# Nanobody variants against the molybdopterin synthase sulfur carrier subunit

Target, the molybdopterin synthase sulfur carrier subunit from Basidiomycota: MSNGTPSVRVLYFASARTTIGHSSETISLPTTPFPLASLITLIANKYSSRGAEAVLRTCRWSVDNTLIEIDELIEWTLHGREEVAAIPPVSGG

Starting nanobody, numbered sequentially and not by an antibody scheme: QLQLVESGGGLVQAGGSMRLSCAASRNIRNHAVGWHRQAPGKQRELVAKILWDITKYADSVKGRFTISRDNTKNTVYLQMNSLKVEDTAVYYCAAPDAIIGETYWGQGTQVTVSS

In silico complex, binder last:
Amino acid sequence: MSNGTPSVRVLYFASARTTIGHSSETISLPTTPFPLASLITLIANKYSSRGAEAVLRTCRWSVDNTLIEIDELIEWTLHGREEVAAIPPVSGG
Amino acid sequence: QLQLVESGGGLVQAGGSMRLSCAASRNIRNHAVGWHRQAPGKQRELVAKILWDITKYADSVKGRFTISRDNTKNTVYLQMNSLKVEDTAVYYCAAPDAIIGETYWGQGTQVTVSS
């Protein structure tokens, strides 16, 4: 029983970091493969008292430095050890 | 426990339209909710999914079906237009359990498209 549960490291940038209150965390995966959409659900619900849904709805997402296309996000799966990033849009011209 | 109840199925002539509803027992605004279908003798297949404003459709239904949600009613809809006989199936609503990673399924609603 020496090995831990599969997990991913989640990075929060810009307004996602500000809203959530830290820059990263490790999240255990309840199952593998685990849908990225389900991970987003967990995060949105975990930080609902901070209003995280609003910022997370604006984010693009990457997995191991690969930006996930919007239409692929719903089907993407995680297996553990990935680095997942929440990347809000930047303002400005 | 999240409970999902489908409604709106029935008999419709080919070329017709029908709207299915999936009512959730609690807030699903942050859940990826999907419609699946299973025709006689076939495996259950994804029809459409929605998370917030992000949608995905099976190729066989693109341009004919639209998935949408009304978060004030905790309900997800499947608008089915230009129905074909091959759309005949039991349609199921599905959503993940955010804590255990398992999927909740509704009971299904029968859609029958006659020629």

All structures and outcomes here were computed predictions, and none was checked by experiment.

Round 1. The mutation W52D put aspartate in place of a CDR2 tryptophan that lay against the target's Ile40, Leu56 and Arg57. The variant scored far below the starting design, which remained the incumbent. It could not be placed on the target with confidence, probably because a short, charged side chain could not cover the hydrophobic surface under the indole ring.

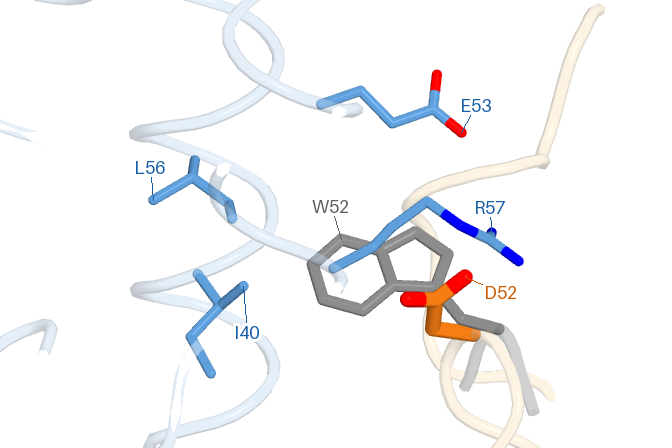
W52D laid onto the earlier design's pose, with the old side chain in gray, the new one in orange and target residues Ile40, Glu53, Leu56 and Arg57 in blue. Dashes in these pictures mark polar contacts in a single prediction; the text goes by what most predictions agree on, which may be fewer bonds.

Round 2. A32D and K56R were made together. In CDR1, Ala32 had only grazed the target's Ala37 and Thr41, while Lys56 in CDR2 rested against the target's Glu75. The pair scored below the incumbent and gave no reliable model of the complex. Arginine kept the positive charge at position 56, so the new carboxylate at 32 was the likelier cause, but neither mutation was tested alone.

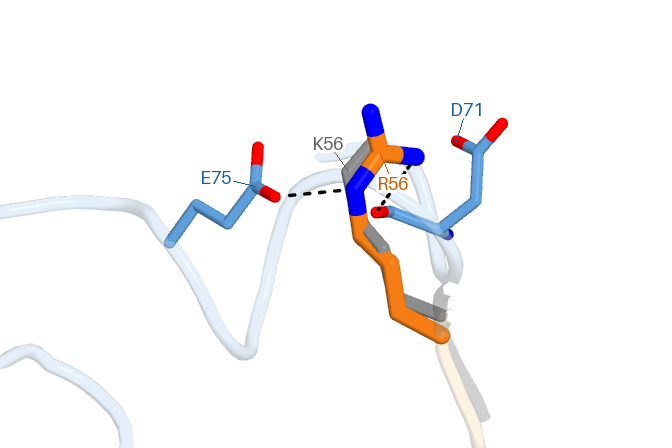
K56R with target residues Asp71 and Glu75.

Round 3. I54E introduced glutamate in CDR2, where isoleucine had contacted the target's Ile70 and Ile74. The result scored far below the incumbent, and its position on the target was uncertain. A carboxylate pressed against two aliphatic side chains would shed water without finding a polar partner, which likely explained the drop.

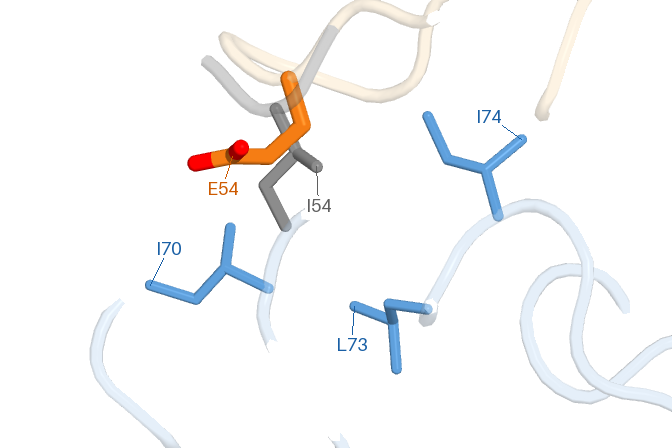
I54E with target residues Ile70, Leu73 and Ile74.

Round 4. I54N exchanged the same isoleucine, with its contacts to the target's Ile70 and Ile74, for a neutral amide. This variant also scored far below the incumbent, again without a dependable bound structure. Charge alone therefore could not account for both results, and the position appeared to need a hydrophobic side chain.

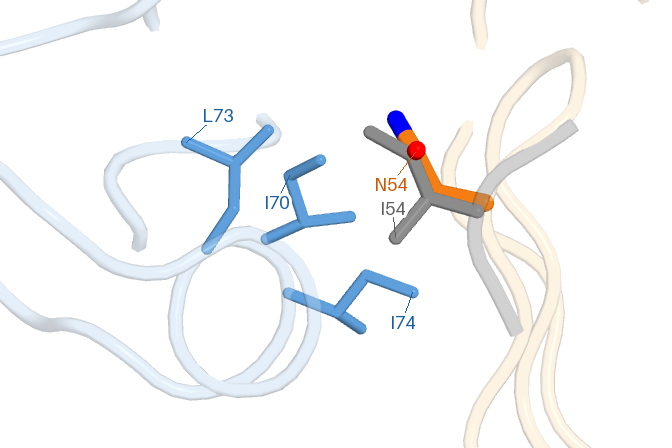
I54N with target residues Ile70, Leu73 and Ile74.

Round 5. I99E and I100D made two neighbouring CDR3 residues acidic. Ile99 had lightly touched the target's Pro30 and Leu42, and Ile100 its Pro30 and Thr31. Scoring above the incumbent, the double mutant took its place. Glu99 and Asp100 made the same faint contacts, so the contacts did not explain the gain. Polar side chains may have suited these loosely engaged positions better, although the share of each mutation was unknown.

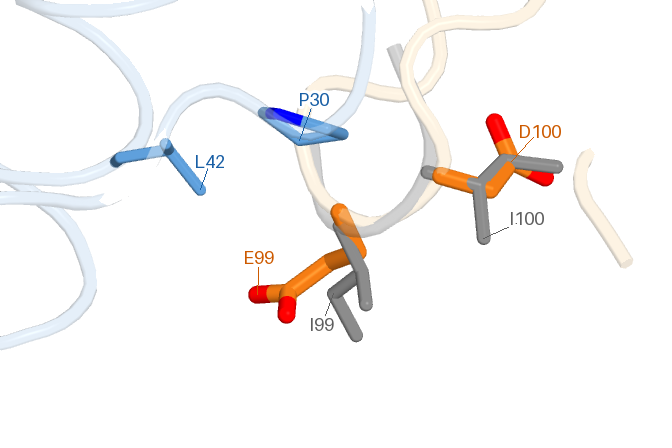
I99E and I100D with target residues Pro30 and Leu42.

Round 6. R29H in CDR1 was paired with P96R in CDR3. Arg29 had lain against the target's Glu53 and formed a salt bridge with it, while Pro96 just reached the target's Ser38. The variant scored far below the incumbent, and no convincing complex was predicted. Histidine, shorter and mostly neutral, was unlikely to preserve the salt bridge, and replacing proline could have altered the shape of CDR3. Either change might have been responsible.

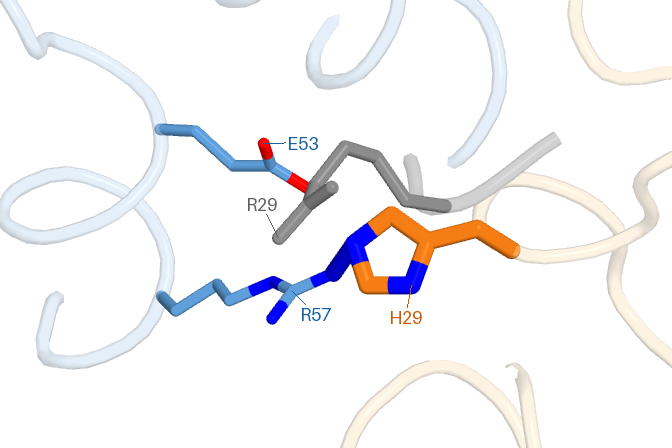
R29H with target residues Glu53 and Arg57.

Round 7. A98L and D100M placed larger hydrophobic side chains in CDR3. Ala98 had nestled against the target's Ser38, Thr41 and Leu42, and Asp100 had skimmed its Pro30 and Thr31. Together the mutations scored below the incumbent and were dropped. Leu98 kept Thr41 and Leu42 but lost Ser38, Met100 stayed as peripheral as the aspartate, and the binder's Trp52 gained a contact with the target's Glu53. Crowding at 98 or an exposed hydrophobic group at 100 could have caused the decline.

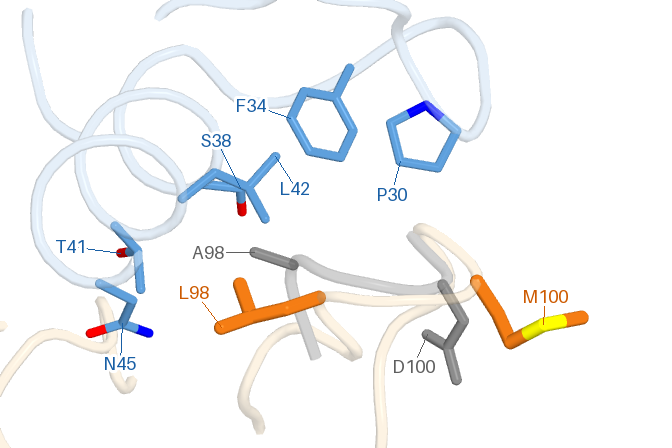
A98L and D100M with target residues Pro30, Phe34, Ser38, Thr41, Leu42 and Asn45.

Round 8. L51F substituted an aromatic ring for the CDR2 leucine that touched the target's Ala37 and Ile74. It scored above the incumbent and was carried forward. Phe51 retained both contacts and also reached the target's Ile40 and Leu73, while the binder's Lys49 gained a salt bridge with the target's Glu75. The ring seemed to fill the hydrophobic space between two helical stretches more completely than leucine had.

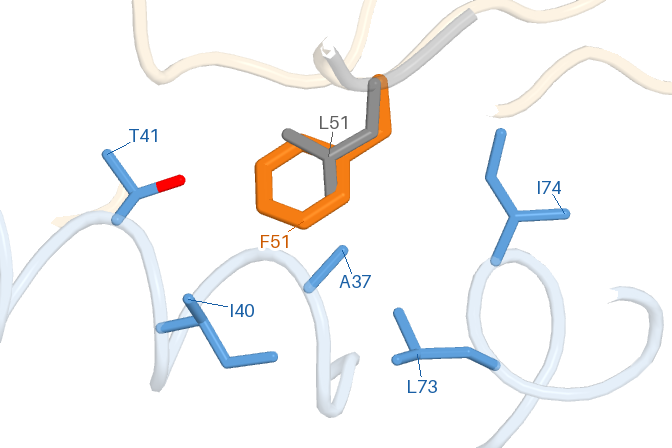
L51F with target residues Ala37, Ile40, Thr41, Leu73 and Ile74.

Round 9. F51L restored the leucine, and G101Y added a tyrosine in CDR3. Phe51 had contacted the target's Ala37, Ile40, Leu73 and Ile74, whereas Gly101 only brushed its Pro30, Thr31 and Phe34. The combination scored far below the incumbent. Leu51 held on to Ala37 alone, and Tyr101 lay across the target's Pro30, Phe34, Thr41 and Leu42, with a hydrogen bond to its Asn45. The binder's Lys56 gained a hydrogen bond to the backbone of the target's Asp71, but Ala98 in CDR3 lost its packing against the target's Ser38, Thr41 and Leu42. The tyrosine may have displaced Ala98 while the smaller leucine left a gap.

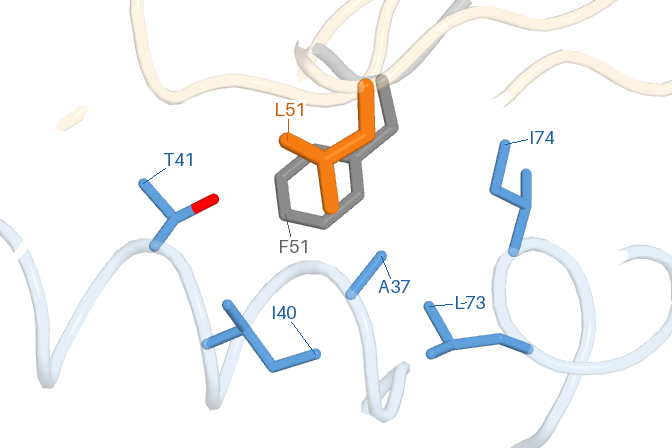
F51L with target residues Ala37, Ile40, Thr41, Leu73 and Ile74.

Round 10. D100G removed a CDR3 side chain that made only glancing contact with the target's Pro30 and Thr31. The variant scored about level with the incumbent, so Asp100 stayed. Gly100 still grazed Pro30, and the result suggested that the carboxylate itself contributed little to the interface.

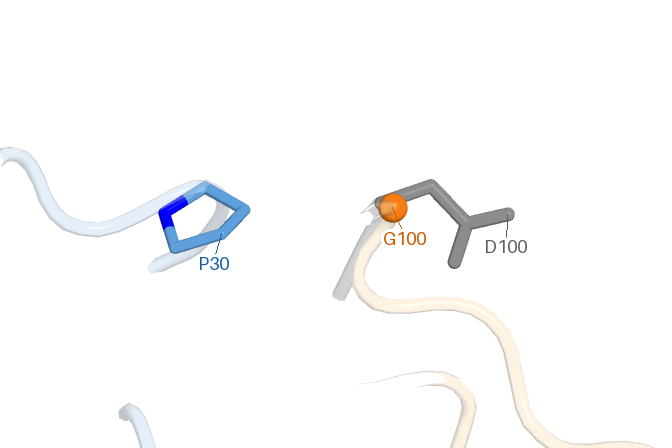
D100G with target residue Pro30.

Round 11. H31D replaced a CDR1 histidine that leaned on the target's Thr41. This design scored above the incumbent and succeeded it. Asp31 touched Thr41 only lightly and formed no new interaction, so the contacts offered no clear reason. The smaller side chain or its negative charge may have been easier to accommodate there.

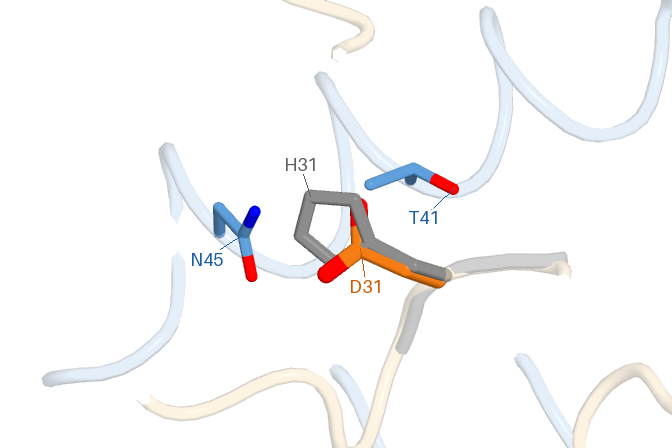
H31D with target residues Thr41 and Asn45.

Round 12. A98W put tryptophan where the CDR3 alanine met the target's Ser38, Thr41 and Leu42. It scored far below the incumbent. Trp98 kept those partners and added the target's Asn45, but the binder's Asn30 lost its hydrogen bond to that residue and its contact with the target's Ala44, bonding to the target's Glu53 instead. Glu99 in CDR3 also lost its packing against Leu42. The bulky ring probably made room for itself at the expense of neighbouring interactions.

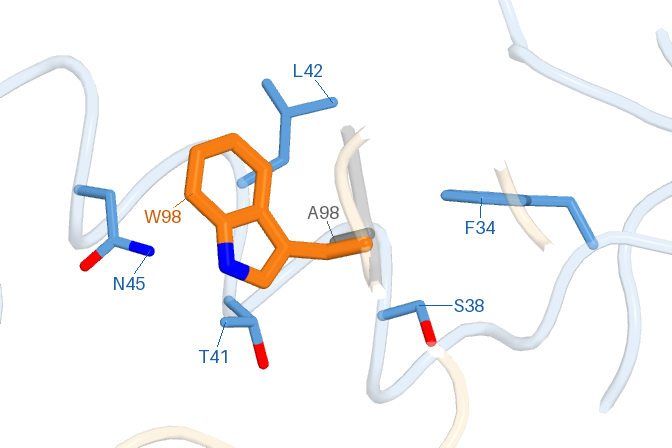
A98W with target residues Phe34, Ser38, Thr41, Leu42 and Asn45.

Round 13. R29Y changed the CDR1 arginine that was salt-bridged to the target's Glu53. The variant scored far below the incumbent. Tyr29 lay against the target's Glu53 and Arg57 and hydrogen-bonded to the latter, but the salt bridge was gone, and the binder's Asn30 lost its hold on the target's Ala44 and Asn45. Taken with round 6, this suggested that position 29 needed a long, positively charged side chain.

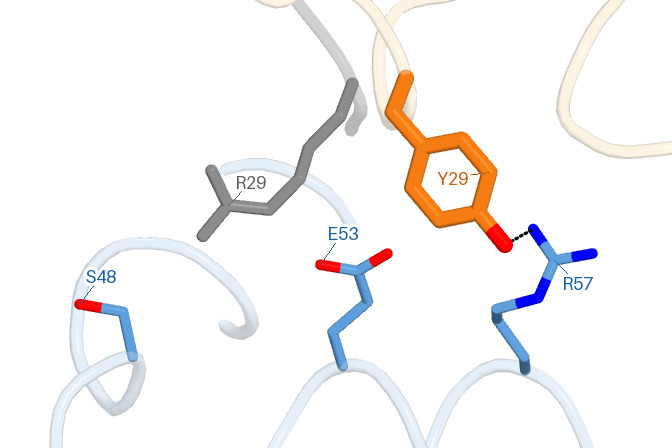
R29Y with target residues Ser48, Glu53 and Arg57.

Round 14. K49M exchanged a CDR2 lysine, which in the incumbent rested on the target's Ile74, for an uncharged residue of similar length. The two designs scored about the same, and Lys49 was retained. Met49 kept the Ile74 contact, and the binder's Trp52 picked up one with the target's Glu53. The nonpolar part of the side chain appeared to matter more here than its charge.

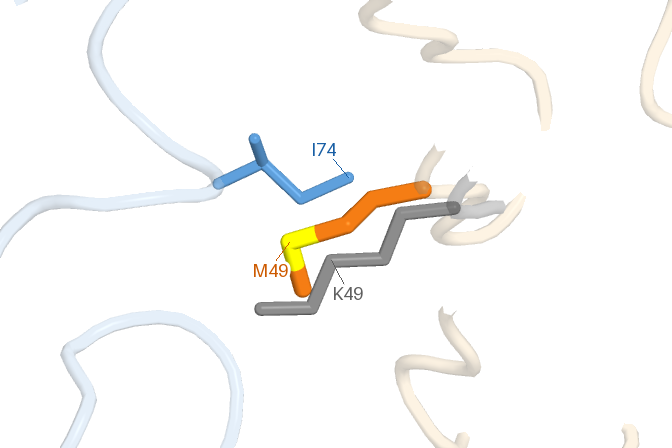
K49M with target residue Ile74.

Round 15. G101Y was made alone, at the CDR3 glycine that lay just within reach of the target's Pro30, Thr31 and Phe34. Even with Phe51 present, it scored far below the incumbent. Tyr101 settled against the target's Phe34 and Leu42, while the binder's Ala98 lost the target's Ser38. Asn30 in CDR1 traded the target's Ala44 and Asn45 for a hydrogen bond to its Glu53. Tyrosine was thus enough to cause a large drop, probably by shifting how CDR1 and CDR3 sat on the helix.

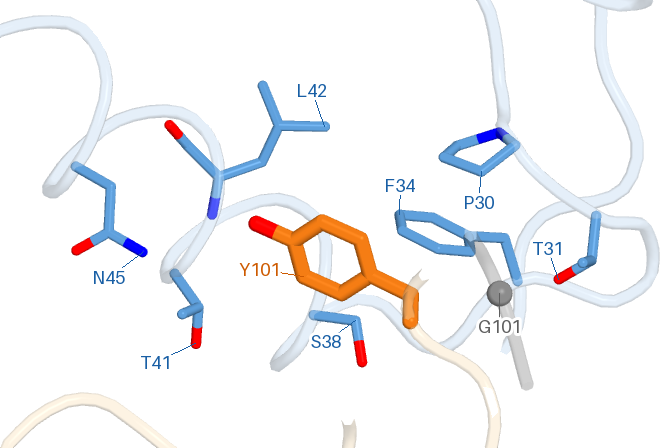
G101Y with target residues Pro30, Thr31, Phe34, Ser38, Thr41, Leu42 and Asn45.

Round 16. N30Y altered a CDR1 asparagine that contacted the target's Ala44 and Glu53, hydrogen-bonded to its Asn45 and made a backbone hydrogen bond to its Thr41. The variant scored on a par with the incumbent and was not adopted. Tyr30 kept the backbone bond, lay against all of those target residues and hydrogen-bonded to Glu53 in place of Asn45. The binder's Lys49 and Trp52 gained contacts with the target's Glu75 and Ala44, respectively. The added interactions may simply have offset the lost bond.

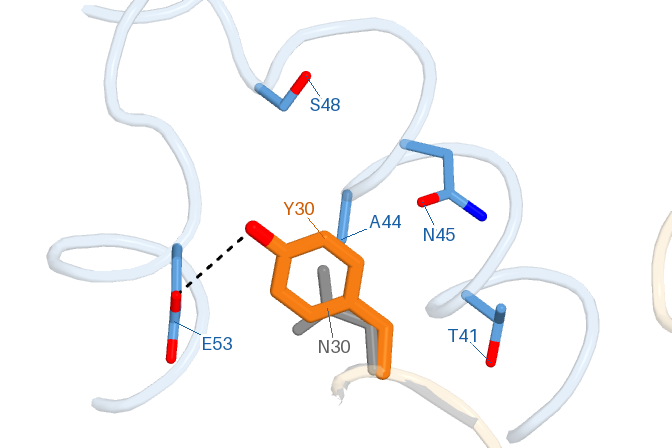
N30Y with target residues Thr41, Ala44, Asn45, Ser48 and Glu53.

The best design overall was the incumbent from round 11, which carried H31D, L51F, I99E and I100D. It scored far above the starting design, and its interface was predicted with confidence.

Final sequence: QLQLVESGGGLVQAGGSMRLSCAASRNIRNDAVGWHRQAPGKQRELVAKIFWDITKYADSVKGRFTISRDNTKNTVYLQMNSLKVEDTAVYYCAAPDAEDGETYWGQGTQVTVSS

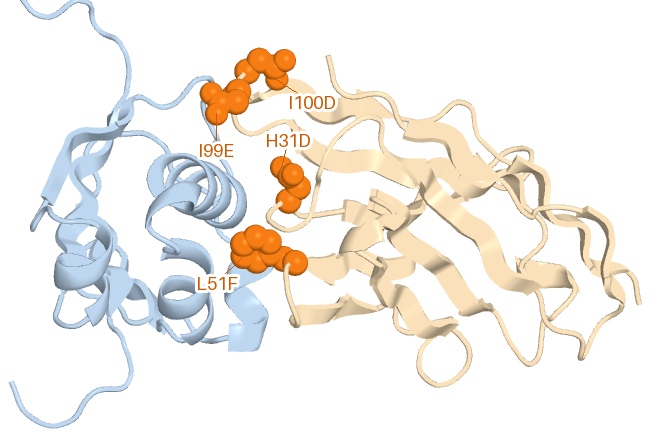
The final complex, with the target in pale blue, the binder in pale orange and the side chains that differ from the start as orange spheres.

The predictions favored a hydrophobic core supplied by CDR2: Phe51 against the target's Ala37, Ile40, Leu73 and Ile74, Trp52 against its Ile40, Leu56 and Arg57, and Ile54 against its Ile70 and Leu73. Around that core, the binder's Arg29, Asp53 and Lys56 formed modelled salt bridges with the target's Glu53, Arg57 and Glu75, respectively, although only Arg29 was probed alone. Asn30 in CDR1 and the small Ala98 in CDR3 sat close against the target helix bearing Thr41, and several large drops coincided with Asn30 losing the target's Ala44 and Asn45.

At the margins, the predictions favored aspartate at binder position 31 and the acidic pair at 99 and 100, and they tolerated Tyr30, Met49 and Gly100. They disfavored aspartate at 52, polar side chains at 54, loss of the positive charge at 29 and large aromatic rings at 98 or 101. Extra bulk was favored at 51, where it appeared to fill hydrophobic space, and was best avoided where it cost neighbouring residues their contacts.